The target was the transcriptional activator HlyU from Phreatobacter stygius.

Target sequence: MSFLKSLFGRRAASEEAKAPDPAHALEYKGFVIRATPFKNEGQFQTAGSIEKEIDGVRQEHKFLRADRHASFEDAVTFSLSKGRQIIDEQGDRVFR

Starting nanobody, numbered sequentially along the chain: EVQLVESGGGLVQAGGSLRLSCVASGITKKNPLMAWYRQPPGNERDWVATILLDVTSYADSVKGRFTVSRDNAKNTLYLQMNSLEPEDTATYYCWDVQNRIWGQGTLVTVSS

Co-folded model of the target and the binder:
Amino acid sequence: MSFLKSLFGRRAASEEAKAPDPAHALEYKGFVIRATPFKNEGQFQTAGSIEKEIDGVRQEHKFLRADRHASFEDAVTFSLSKGRQIIDEQGDRVFR
Amino acid sequence: EVQLVESGGGLVQAGGSLRLSCVASGITKKNPLMAWYRQPPGNERDWVATILLDVTSYADSVKGRFTVSRDNAKNTLYLQMNSLEPEDTATYYCWDVQNRIWGQGTLVTVSS
């Protein structure tokens, strides 16, 4: 039976393929903002996540906006800026 | 054309300090997202710090020892490095994320 070998191989490849660029994340007021823009009809749409550990439990809020950008790097910049704005407006309430 | 020039590297004893500068020149829009990277000899380039406007974020290995700041009037990004260790020996690069421009790098050597 090689079930465990198949499971470990798949997990290792998946984890390696998902390593994010650390310059596309920020620590802000105890939160972590991650930019995850995606390609949509030749442009890049603003998207990301806001994370925080509260009472030992990881909380996550994903966000998406309608604005699109010609470059991925612009979308990263705007996604991080939007995450900062959401944190400033809502704080921990963003997880509710 | 935007260009980035780092300076301030050199040889320093362990426990010492250096301040690196990254001066932007050319046709430059105000760019809120910049980063510092470093490449140790024989190794891949590692992320050190990121700044978005006035928000800064640091790699765990440099937290509490390194500080990023900027002077927008001079189009200059700074990296203040304190309590330097031999493991901090690397060529340091500034990175303009939106324009995808690297500087030429400045060598920092920390001797024990």

All structures and binding effects were computed rather than measured.

## Design 1: L52M

The binder's Leu52, in CDR2, packed against target Leu26, Leu80 and Ser81. With L52M, predicted binding was reduced. Methionine reached the same residues, but the pose shifted and binder Gln98 left target Thr77. The more flexible side chain may have located the binder less precisely on this largely hydrophobic patch.

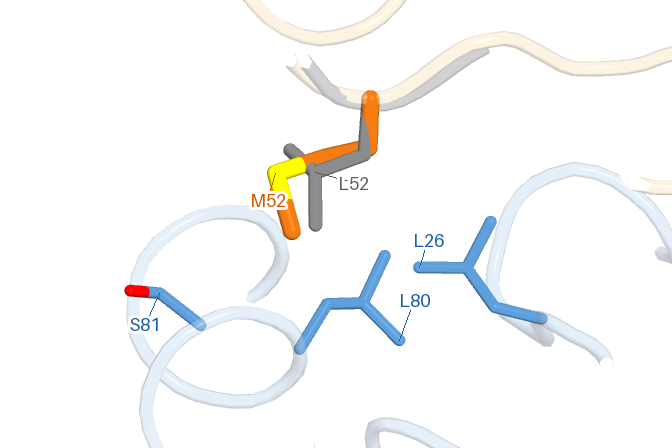
L52M (old side chain gray, new orange) beside target Leu26, Leu80 and Ser81 (blue), with the old binder laid onto the new pose. Only one of the repeated predictions is pictured each time, with dashes for its possible hydrogen bonds; some don't hold up in repeat predictions, and the text doesn't count them.

## Design 2: V97F

V97F replaced a CDR3 valine that only grazed target Glu73. The modelled interaction became stronger, and this variant became the working design. Phe97 packed against target His24, Glu73 and Val76, while binder Trp95 gained contact with Glu73. The ring probably filled space that valine left open, outweighing a lost hydrogen bond between binder Gln98 and target Asp74.

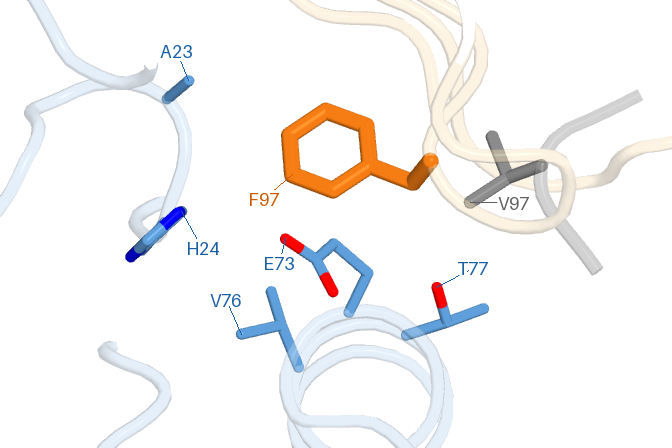
V97F with target His24, Glu73 and Val76.

## Design 3: L53V

In CDR2, Leu53 made marginal contact with target Arg84. L53V improved predicted binding and was carried forward. Valine was just as peripheral, so the contacts did not explain the gain.

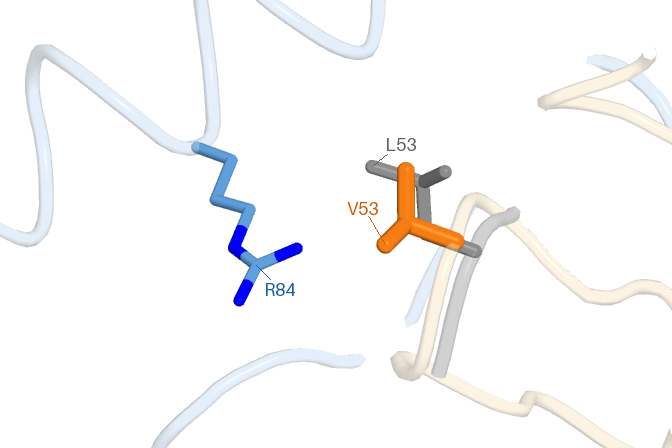
L53V with target Arg84.

## Design 4: L33V

L33V shortened a CDR1 side chain resting on Val76, Thr77 and Leu80 of the target helix. It was predicted to destabilize the complex greatly. Valine retained only Thr77, and binder Tyr37 lost its hydrogen bond to target Asp21. Leucine's extra length was probably needed to reach the helix's hydrophobic residues.

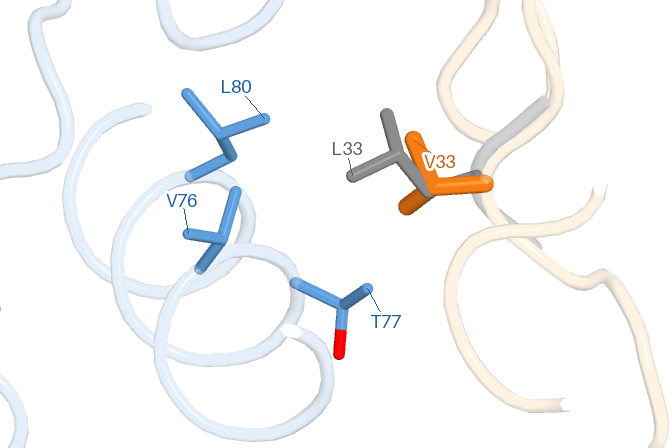
L33V with target Val76, Thr77 and Leu80.

## Design 5: T56N

Thr56 in CDR2 lay at the fringe of the interface, brushing target Glu27. The T56N variant was a poorer predicted binder. The contacts, equally slight with asparagine, offered no explanation, although threonine generally suits an extended backbone better.

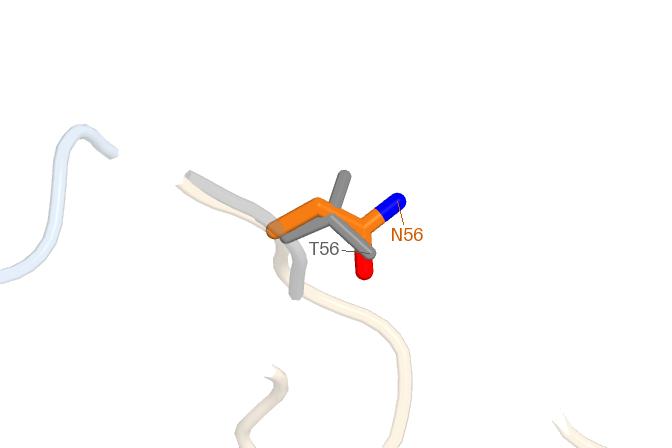
T56N, with no target residue close enough to be drawn.

## Design 6: D54I and W95F

Binder Asp54 formed a salt bridge with target Arg84, and Trp95 in CDR3 packed on target Glu73. Together, D54I and W95F were computed to be highly unfavorable. No reliable pose emerged. Removing the charge or shrinking the ring could each have been responsible.

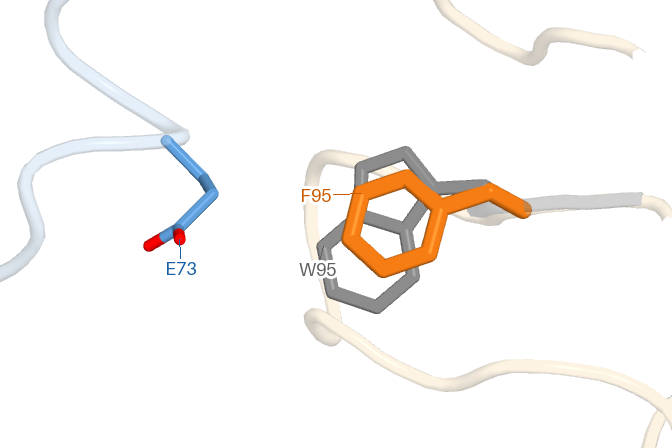
W95F near target Glu73, with the variant laid onto the earlier design's pose.

## Design 7: V53E and F97R

V53E and F97R put charges in place of Val53, at the edge of target Arg84, and Phe97, which lay against target His24, Glu73 and Val76. Predicted binding fell sharply. Glu53 formed a salt bridge with Arg84, and Arg97 bonded to target Asp21 and His24, but packing on Glu73 and Val76 was lost at position 97. The new polar contacts apparently could not compensate, though neither mutation was tested alone.

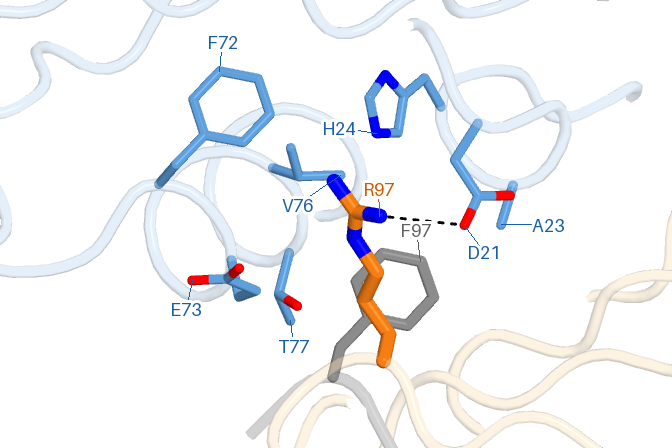
F97R with target Asp21, His24, Glu73 and Val76.

## Design 8: F97L and R100K

Both mutations lay in CDR3, where Phe97 contacted target His24, Glu73 and Val76, and Arg100 contacted target Ser71 and Glu73. With F97L and R100K, the modelled interaction became much weaker. Leu97 missed His24, Lys100 gave up Ser71 while forming a salt bridge with Glu73, and binder Trp95 left Glu73. Looser packing around the start of the target helix was a plausible cause.

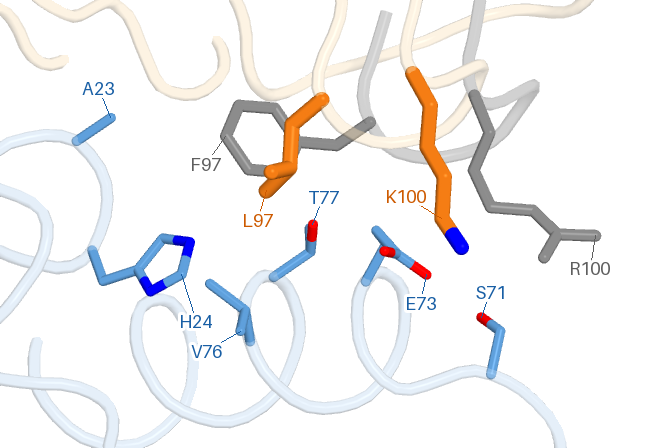
F97L and R100K with target His24, Ser71, Glu73 and Val76.

## Design 9: F97I

F97I exchanged the binder's ring against target His24, Glu73 and Val76 for a branched aliphatic group. This reduced predicted binding. Ile97 touched only Glu73, and binder Trp95 and Arg100 lost contact with target Glu73 and Ser71, respectively. Isoleucine seemed unable to span the site as phenylalanine had.

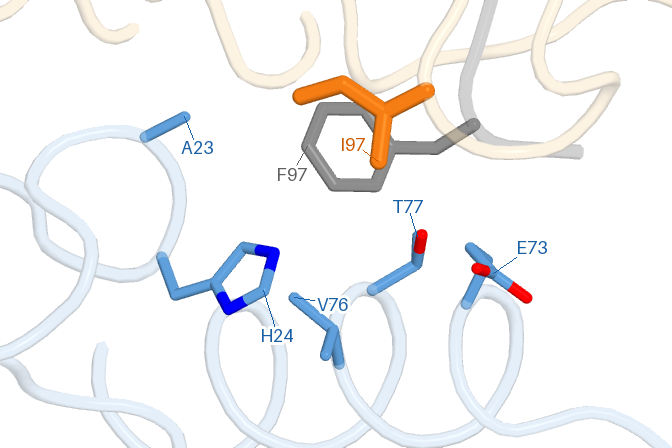
F97I with target His24, Glu73 and Val76.

## Design 10: L52T

In the working design, Leu52 sat against target Leu26 and Leu80. L52T was computed to be strongly unfavorable. The binder could not be placed with confidence, perhaps because a short, polar side chain could not link the target's strand and helix leucines.

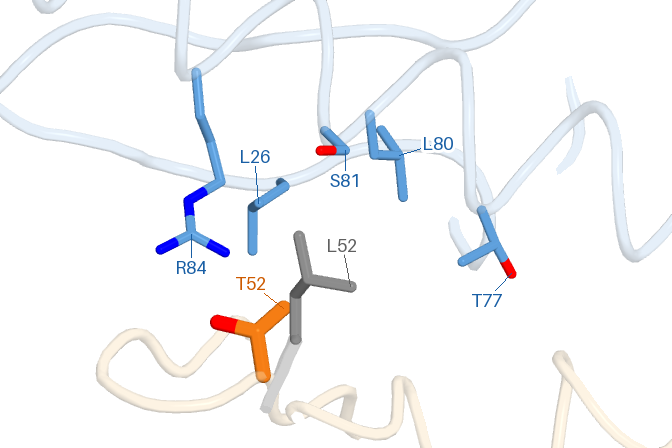
L52T with target Leu26 and Leu80.

## Design 11: Q98K

Gln98 in CDR3 now only skimmed target Asp74. Q98K left predicted binding essentially unchanged and was not retained. Lysine did form a salt bridge with Asp74, but the cost of taking both charges out of water may have offset their attraction.

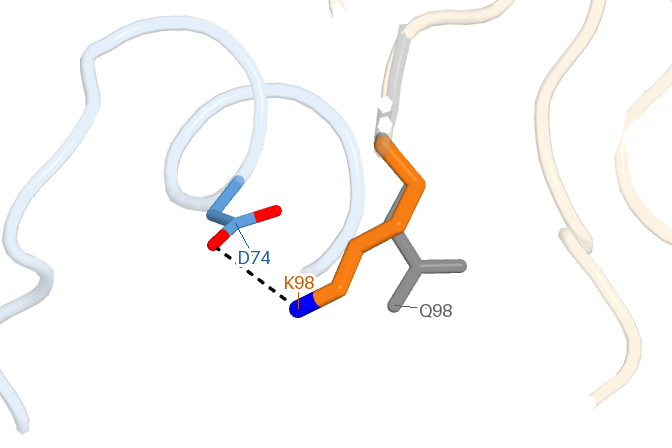
Q98K with target Asp74.

## Design 12: L52I and F97W

L52I altered the branching of the side chain on target Leu26 and Leu80, while F97W enlarged the ring on target His24, Glu73 and Val76. The result was a far poorer predicted binder. It had no dependable pose, and a shape mismatch at either site was possible.

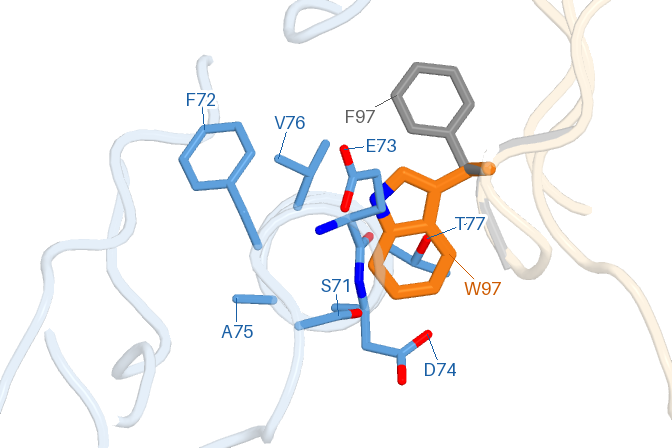
F97W near target Glu73, Val76 and Thr77, with the variant laid onto the earlier design's pose.

## Design 13: R100Y

The binder's Arg100 lay against target Ser71 and Glu73. R100Y was predicted to destabilize the complex severely. Tyrosine kept both contacts and hydrogen-bonded to Ser71, but binder Trp95 lost Glu73. That disturbance, or the missing positive charge beside an acidic residue, may have been the cause.

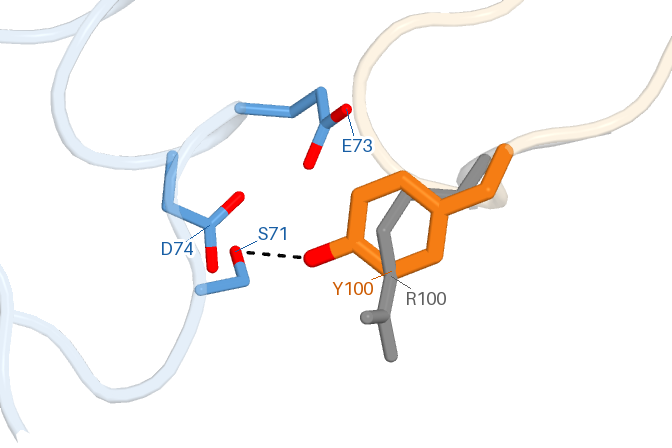
R100Y with target Ser71, Glu73 and Asp74.

## Design 14: N31R and V53D

Asn31 in CDR1 had no persistent target contact, and Val53 was only just within reach of target Arg84. Combining N31R and V53D improved predicted binding, giving a new working design. Neither new residue engaged the target closely, but binder Gln98 now hydrogen-bonded to target Asp74 and Thr77. A small loop adjustment or better charge complementarity may have helped; the two mutations' contributions could not be separated.

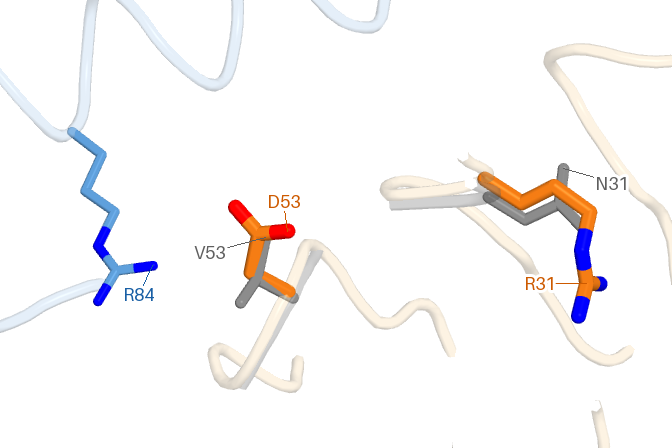
N31R and V53D with target Arg84.

## Design 15: F97L

F97L was tested alone on this background, where Phe97 packed on target His24 and Glu73. The modelled interaction weakened greatly. Leucine touched both residues and also target Val76, so its own contacts did not explain the loss. However, binder Trp95 left Glu73 and Gln98 lost its hydrogen bond to target Thr77, suggesting that the ring helped position its CDR3 neighbors.

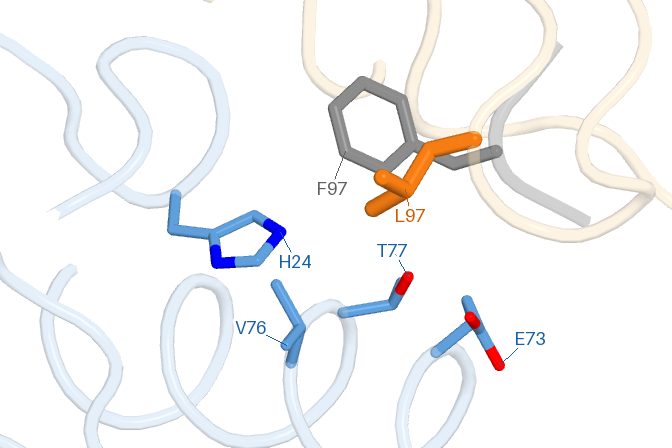
F97L with target His24, Glu73 and Val76, with the old binder laid onto the new pose.

## Design 16: L52G and T56I

L52G removed the side chain contacting target Leu26 and Leu80, and T56I replaced the threonine bordering target Glu27. Predicted binding was greatly reduced. No credible pose was found. The loss of leucine packing was a likely contributor, given the earlier results at position 52, but T56I was not tested separately.

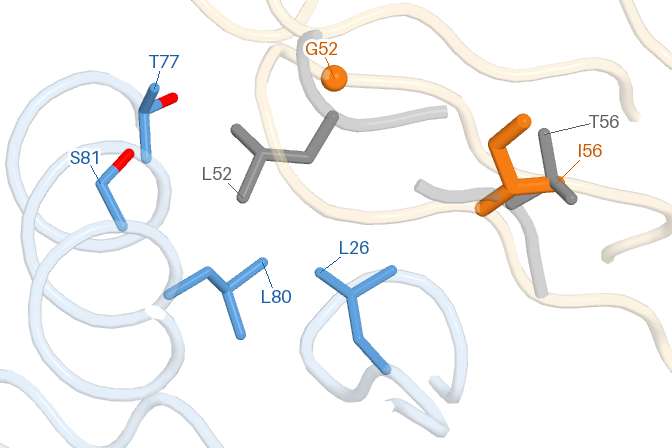
L52G and T56I near target Leu26 and Leu80, with the variant laid onto the earlier design's pose.

## Final design and target preferences

Design 14 was the best overall. It carried N31R, L53D and V97F relative to the start, and was a far better predicted binder with a confidently modelled interface.

Final sequence: EVQLVESGGGLVQAGGSLRLSCVASGITKKRPLMAWYRQPPGNERDWVATILDDVTSYADSVKGRFTVSRDNAKNTLYLQMNSLEPEDTATYYCWDFQNRIWGQGTLVTVSS

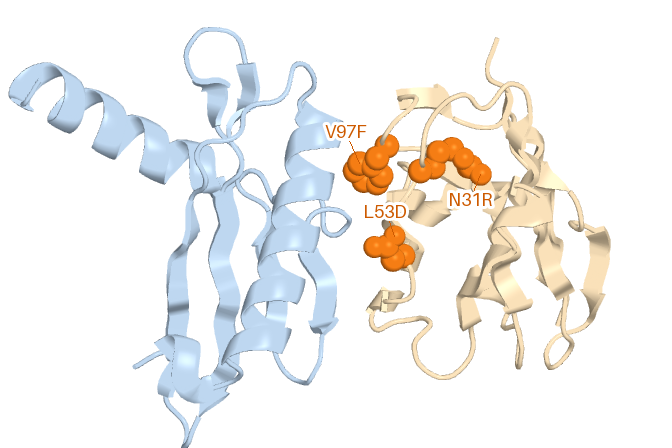
The final complex, with the target pale blue, the binder pale orange and side chains differing from the start as orange spheres.

The predictions favored leucine at binder positions 33 and 52, covering target Thr77, Leu80 and Leu26. They also favored phenylalanine at 97 against target His24 and Glu73, flanked by Trp95 and Arg100. Shorter side chains at 33 or 52, methionine at 52, aliphatic residues at 97 and tyrosine at 100 were all disfavored, as was asparagine in place of Thr56.

Around this core, the final model paired binder Asp54 with target Arg84, Lys63 with Glu27, Tyr37 with Asp21, and Gln98 with Asp74 and Thr77. Binder Trp47, Thr50, Val55 and Ser57 covered the target's loop and strand from Pro22 to Tyr28. Most of these supporting positions were not tested individually, and the peripheral positions 31 and 53 accepted arginine and aspartate together. Overall, the predictions favored preserving closely fitting leucine and aromatic packing over trading it for new salt bridges or hydrogen bonds.